Scientist: The target is the probable scaffold protein gp13 of Escherichia phage T7: MMTIRPTKSTDFEVFTPAHHDILEAKAAGIEPSFPDASECVTLSLYGFPLAIGGNCGDQCWFVTSDQVWRLSGKAKRKFRKLIMEYRDKMLEKYDTLWNYVWVGNTSHIRFLKTIGAVFHEEYTRDGQFQLFTITKGG

The starting binder is a nanobody: QWQLVESGGGLVQAGGSLRLSCTASGFTFDIARMGWYRQTAGNEREWVAFIFSPGFIQYADSVKGRFTISRDNAKNTVYLQMNSLKPEDTAVYYCAANRLFPPRKSWGQGTPVTVSS

The predicted pose of the binder on its target:
Amino acid sequence: MMTIRPTKSTDFEVFTPAHHDILEAKAAGIEPSFPDASECVTLSLYGFPLAIGGNCGDQCWFVTSDQVWRLSGKAKRKFRKLIMEYRDKMLEKYDTLWNYVWVGNTSHIRFLKTIGAVFHEEYTRDGQFQLFTITKGG
Amino acid sequence: QWQLVESGGGLVQAGGSLRLSCTASGFTFDIARMGWYRQTAGNEREWVAFIFSPGFIQYADSVKGRFTISRDNAKNTVYLQMNSLKPEDTAVYYCAANRLFPPRKSWGQGTPVTVSS
Repeated sequence: MMTIRPTKSTDFEVFTPAHHDILEAKAAGIEPSFPDASECVTLSLYGFPLAIGGNCGDQCWFVTSDQVWRLSGKAKRKFRKLIMEYRDKMLEKYDTLWNYVWVGNTSHIRFLKTIGAVFHEEYTRDGQFQLFTITKGG
Repeated sequence: QWQLVESGGGLVQAGGSLRLSCTASGFTFDIARMGWYRQTAGNEREWVAFIFSPGFIQYADSVKGRFTISRDNAKNTVYLQMNSLKPEDTAVYYCAANRLFPPRKSWGQGTPVTVSS
């Protein structure tokens, strides 16, 4: 019962970001907030939001729940499979997907590498954020 | 709240040059991808150039070798140097920013460029 669905506004009410995602927002110097629910998708397990994300054109993003580390290995594999399906859908429209990630968000970085992200020696904000790209083919 | 203000558009003869500027209000300029788009009447906005850093820049094929994008993070400003201009470069040019937190695309008001033959 793990699926990706359109985000409901009630997802924001029950969603607690993972600690590293909170620290990432602090490193950016920004108060975290979500876009309108209509611009987001939710990865849910039995209706509970495990991740909220989306894309702004070729810029793909997601924030994970503080519960994701508790998932079983089987559940983590399904979580990754769903994210890869979303990635493939976006790669139908864009040659390259991209974002910056806080270098301290080590679990996120490891996950991104498993779904095809290439990390570049391109940093901003005094080395705190690193550019990654995901491309078709490989 | 991010605001983007373009300047530097105008009328120029084919083969000429213009330099567009876009100044942003915000403290997160250094972690945003900055870019330029252009639009002719009745068409969707067309991507022109993106800049992450001086070492990571992307151009549309139609402008490679003629246009140069750059940024000055201390001034919260992105530039587009347009050389060897052609009549088909005539458009309204828009500055764009892709913010990280929250992920959001912001647009300027646009600056018109007309290239006469």

How does it sit?

Colleague: All structures and binding outcomes here are computed rather than measured. Numbering is sequential along each chain, not by an antibody scheme. In the binder's CDR1 loop, Asp30 and Arg33 form salt bridges with target Arg125 and Asp58, respectively. In CDR2, Phe52 lies against target Trp98, Tyr100 and Leu131, while Ser53 hydrogen-bonds to target Glu122. CDR3 spreads largely nonpolar side chains over target Ala28, Ile30, Pro35, Trp61 and Phe129.

Scientist: In the first round, is Asp30Asn a predicted improvement or a regression in binding?

Colleague: A predicted regression. Asp30 pairs with target Arg125 and has a backbone hydrogen bond to target Thr124. Asparagine is similar in shape but neutral, so losing the salt bridge is the likely cause, though the variant cannot be placed reliably.

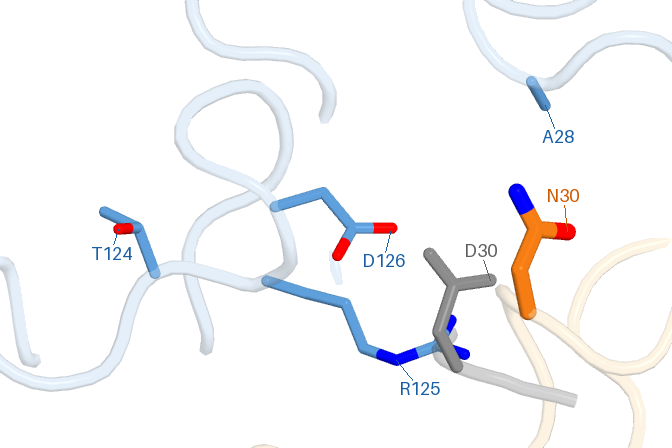
Asp30Asn near target Thr124 and Arg125, with the old side chain gray, the new one orange and target residues blue. Only one of the repeated predictions is pictured each time, with dashes for its possible hydrogen bonds; the text goes by what most predictions agree on, which may be fewer bonds.

Scientist: Does Phe52Ile with Phe56Tyr show enhanced predicted affinity over the start?

Colleague: No, predicted affinity is diminished. Phe52 covers an aromatic patch, and Phe56 touches target His120, Glu122 and Leu131. Removing one ring or adding a hydroxyl to the other could spoil that fit, but the new pose is uncertain and neither change is isolated.

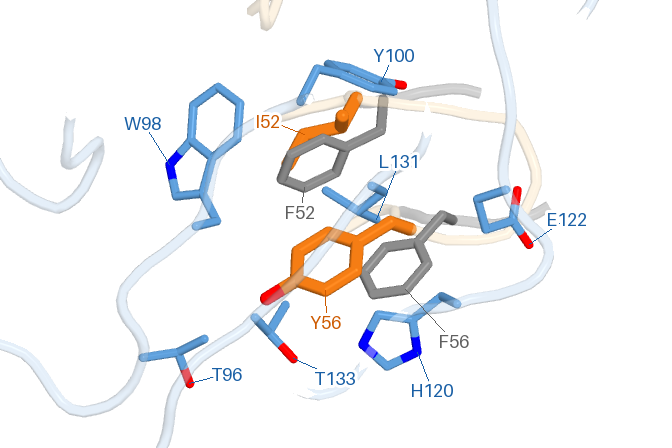
Phe52Ile and Phe56Tyr among target Trp98, Tyr100, His120, Glu122 and Leu131.

Scientist: Does Lys105Met cost any predicted binding?

Colleague: No cost; predicted binding holds. Lysine only grazes target Cys56, whereas methionine settles against it. Elsewhere, binder Phe56 gains contact with target Thr133, while binder Asp30 loses its packing against target Arg125. With no net benefit, the start remains the best design so far.

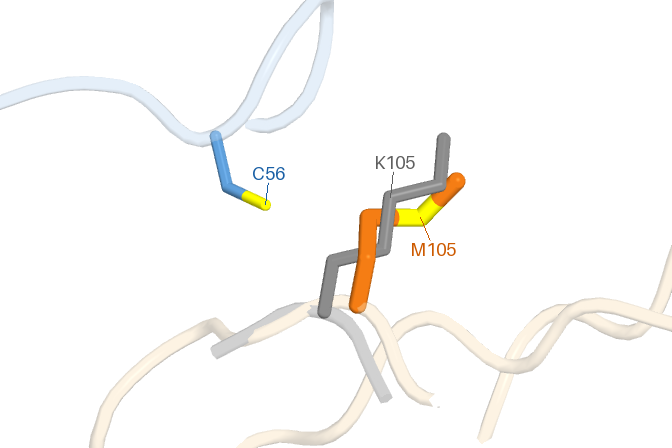
Lys105Met beside target Cys56.

Scientist: What do Phe52His and Lys105Val do to the modelled strength of the complex?

Colleague: They strengthen it in the prediction, and both carry forward. His52 keeps contact with target Trp98 and Leu131, trading packing against target Tyr100 for a backbone hydrogen bond, and binder Ser53 gains one there too. Val105 rests against target Cys56. The smaller ring may let CDR2 seat better, but the credit cannot be divided between the changes.

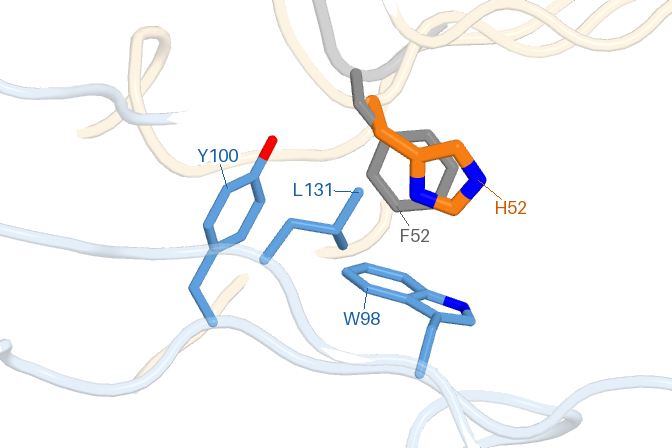
Phe52His with target Trp98, Tyr100 and Leu131.

Scientist: Is predicted binding lower or higher after adding Ser53Val?

Colleague: Much higher, by the prediction, so valine stays. Serine's hydrogen bonds to target Glu122 and Tyr100 give way to packing against target Glu122 and Leu131. Binder Ala32 gains a backbone hydrogen bond to target Tyr100, and binder Arg104 a salt bridge with target Glu39. A compact hydrophobic group probably suits the leucine and the glutamate's carbon stem better than a hydroxyl does.

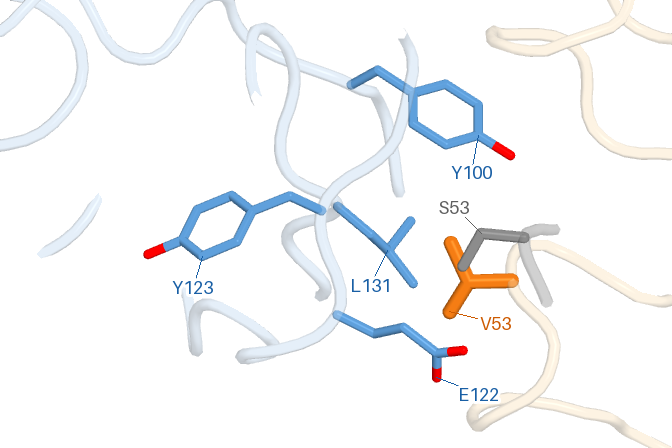
Ser53Val near target Tyr100, Glu122 and Leu131.

Scientist: Tell me what Ile31Leu with Pro103Tyr does to predicted affinity.

Colleague: It leaves predicted affinity about unchanged, so neither is kept. Leu31 touches the same target residues as isoleucine: Ala28, Arg125 and Phe129. Tyr103 reaches target Gln59 as well as Trp61. Binder Ala32 loses its bond to target Tyr100, though, so gains and losses may cancel.

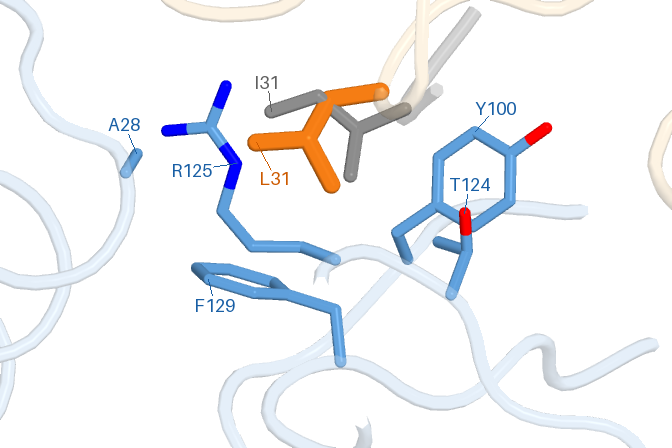
Ile31Leu among target Ala28, Arg125 and Phe129.

Scientist: Is Val53Phe an expected improvement or a regression over the best design so far?

Colleague: A large regression in expected binding. Phenylalanine still meets target Glu122 and Leu131, but binder Ala32 and His52 both lose their backbone hydrogen bonds to target Tyr100. The ring is presumably too bulky, pushing nearby backbone out of position.

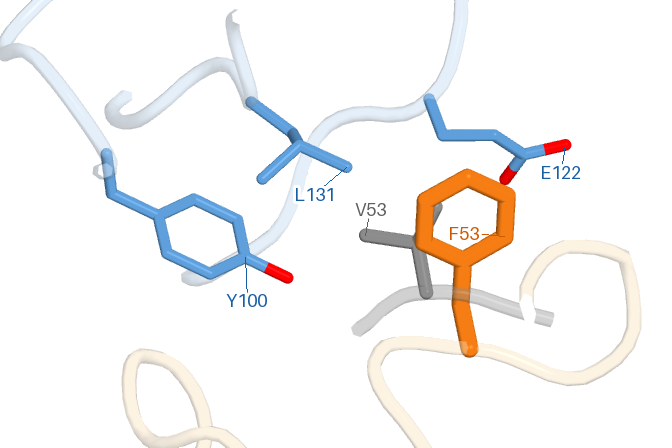
Val53Phe beside target Tyr100, Glu122 and Leu131.

Scientist: Does Asp30Asn together with Asn98Thr enhance computed affinity?

Colleague: No, computed affinity is greatly diminished. The charge facing target Arg125 disappears again, and Asn98, which lies against target Trp98, becomes a shorter residue branched near the backbone. No dependable pose emerges. The first round makes Asp30Asn a suspect, but threonine's share is unknown.

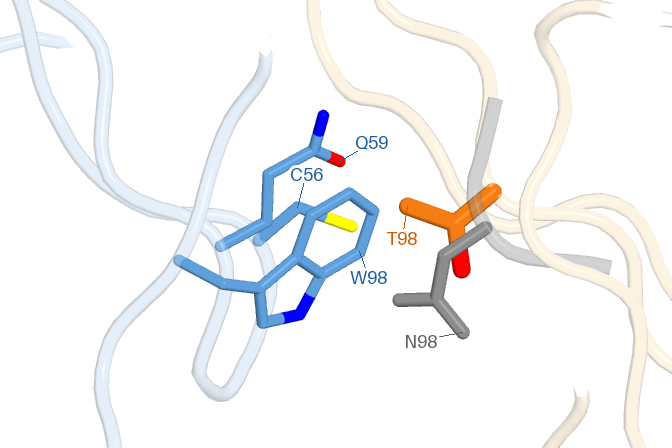
Asn98Thr near target Cys56, Gln59 and Trp98.

Scientist: Does Phe101Ile cost anything in predicted binding?

Colleague: No, it gains a little predicted binding and joins the best design so far. The ring touches target Glu24, Ala25, Ala28 and Ile30; isoleucine keeps Ala25 and Ile30 and reaches target Pro32. Binder Leu100 and Pro103 gain packing against target Phe129 and Pro35, respectively, although binder Arg104 loses its salt bridge. A smaller hydrophobic side chain may help CDR3 settle.

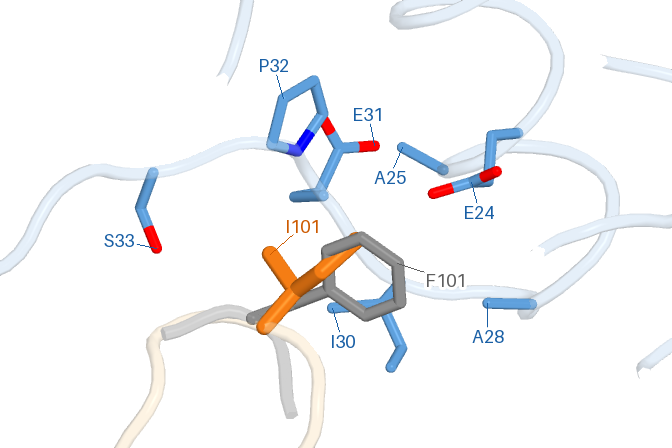
Phe101Ile among target Glu24, Ala25, Ala28, Ile30 and Pro32.

Scientist: What does Leu100Tyr do to the predicted strength of the complex?

Colleague: Nothing notable is predicted, so leucine stays. Both side chains contact target Tyr100 and Phe129. The binder's new tyrosine also reaches target Ala28 and hydrogen-bonds to target Glu24 and the backbone of target Tyr100. Those bonds may only repay the cost of pulling polar groups out of water.

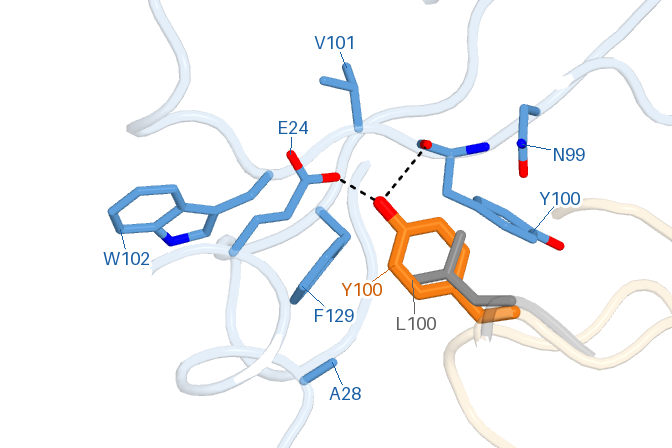
Binder Leu100Tyr with target Glu24, Ala28, Tyr100 and Phe129.

Scientist: Is modelled binding lower or higher after His52Trp?

Colleague: Slightly lower in the model. Tryptophan keeps histidine's contacts and adds packing against target Tyr100, but binder Ala32 loses its bond to that residue, and binder Asn98 its hydrogen bond to target Gln59. Accommodating the larger ring seems to disturb the other loops.

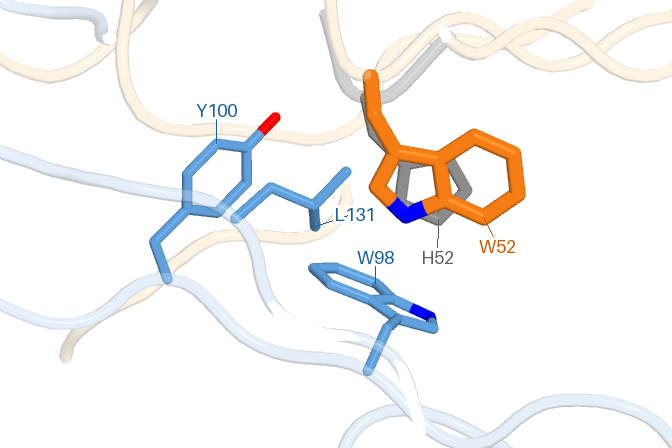
His52Trp beside target Trp98, Tyr100 and Leu131.

Scientist: Tell me what Arg99Tyr with Leu100Phe does to expected affinity.

Colleague: It lowers expected affinity. Position 99 keeps its backbone hydrogen bond to target Gln59, and Phe100 adds contact with target Glu24 and Ala28. However, binder Asn98 loses its bond to target Gln59, and binder Ile101 leaves target Ala25. The added rings may shift CDR3, though either change could be responsible.

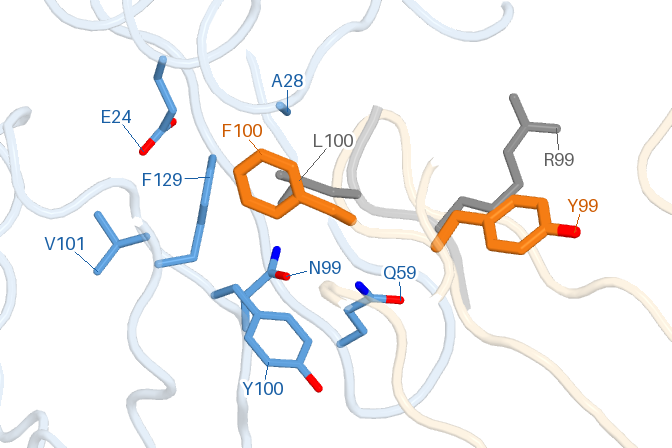
Arg99Tyr and Leu100Phe near target Glu24, Ala28, Gln59, Tyr100 and Phe129.

Scientist: For predicted binding, is Ile101Arg an improvement or a regression?

Colleague: Neither; it is predicted to perform on par, and isoleucine stays. Arginine retains contact with target Ala25 and Ile30, gives up target Pro32, and forms a salt bridge with target Glu24. Its carbon chain plausibly stands in for isoleucine, with the charge pair offsetting lost packing.

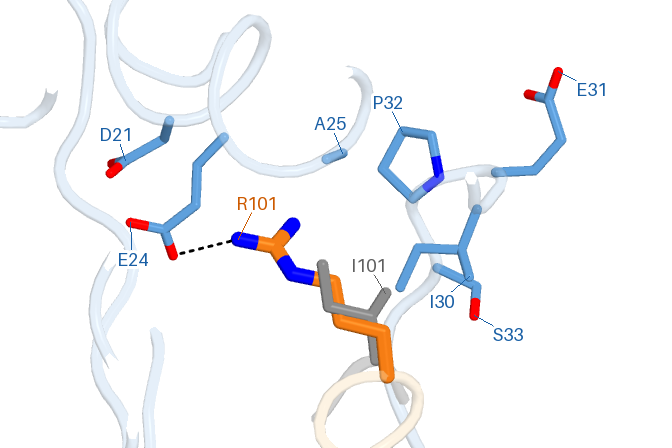
Ile101Arg among target Glu24, Ala25, Ile30 and Pro32.

Scientist: Does Ile31Phe with Gly55Tyr show enhanced predicted affinity?

Colleague: No, predicted affinity is sharply diminished. Ile31 nestles among target Ala28, Arg125 and Phe129, while Gly55 has a backbone hydrogen bond to target Glu122. A ring could crowd the first site, or the CDR2 turn may need glycine's flexibility. Without a trustworthy pose, both remain guesses.

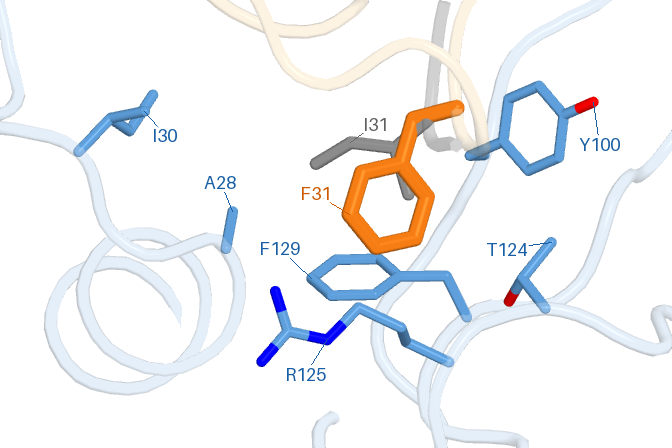
Ile31Phe near target Ala28, Arg125 and Phe129.

Scientist: Does Arg33Leu cost any computed binding?

Colleague: Yes, a great deal of computed binding is lost. Arg33 pairs with target Asp58 and lies against target Trp98. Leucine has neither the charge nor the reach, which probably explains the drop, although the variant's placement is too uncertain to show new contacts.

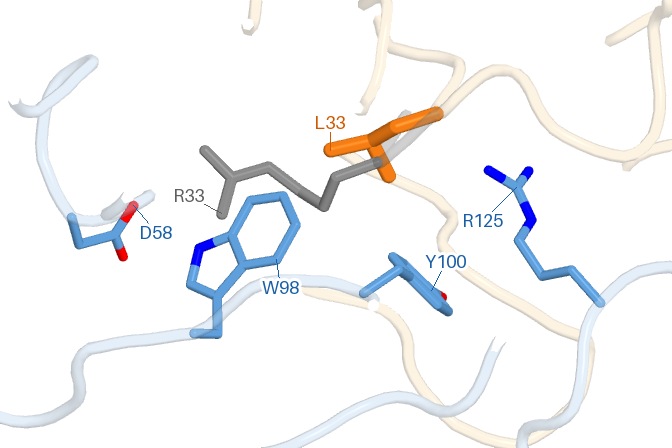
Arg33Leu beside target Asp58 and Trp98.

Scientist: Which design comes out best overall?

Colleague: The one carrying Phe52His, Ser53Val, Phe101Ile and Lys105Val. It is predicted to bind far better than the start, with a confidently modelled interface. Its sequence is: QWQLVESGGGLVQAGGSLRLSCTASGFTFDIARMGWYRQTAGNEREWVAFIHVPGFIQYADSVKGRFTISRDNAKNTVYLQMNSLKPEDTAVYYCAANRLIPPRVSWGQGTPVTVSS

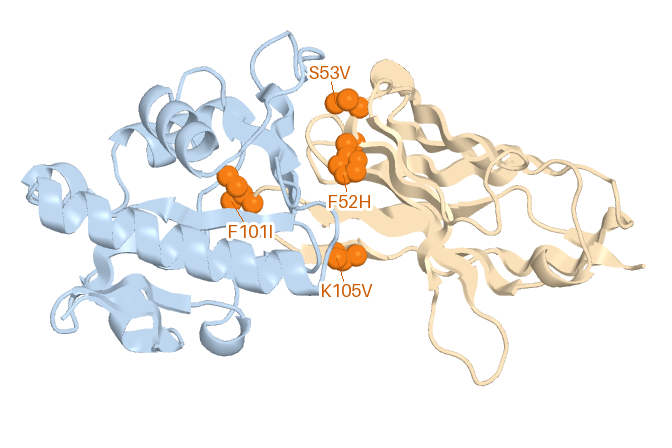
The whole final complex, with the target pale blue, the binder pale orange and side chains that differ from the start as orange spheres.

Scientist: So what does this target want from a binder?

Colleague: The predictions favor complementary charges in CDR1: Asp30 facing target Arg125, and Arg33 facing target Asp58. They also favor compact side chains in CDR2 near target Leu131, above all Val53, with binder Ala32 and His52 making backbone hydrogen bonds to target Tyr100. Histidine's benefit is seen only alongside Val105, which is not a clear contact in the final complex.

Binder Ile31, Gly55, Phe56 and Asn98 also support the interface, though their changes come only in pairs, so their individual needs are less certain. In CDR3, the predictions favor moderate hydrophobic side chains, Leu100 and Ile101, while tolerating tyrosine and arginine, respectively.

They argue against neutralizing the CDR1 charges, against an aromatic ring at 53 and, more mildly, against tryptophan at 52. Extra contacts from a larger side chain seem to bring little when neighbouring residues lose their hydrogen bonds to the target.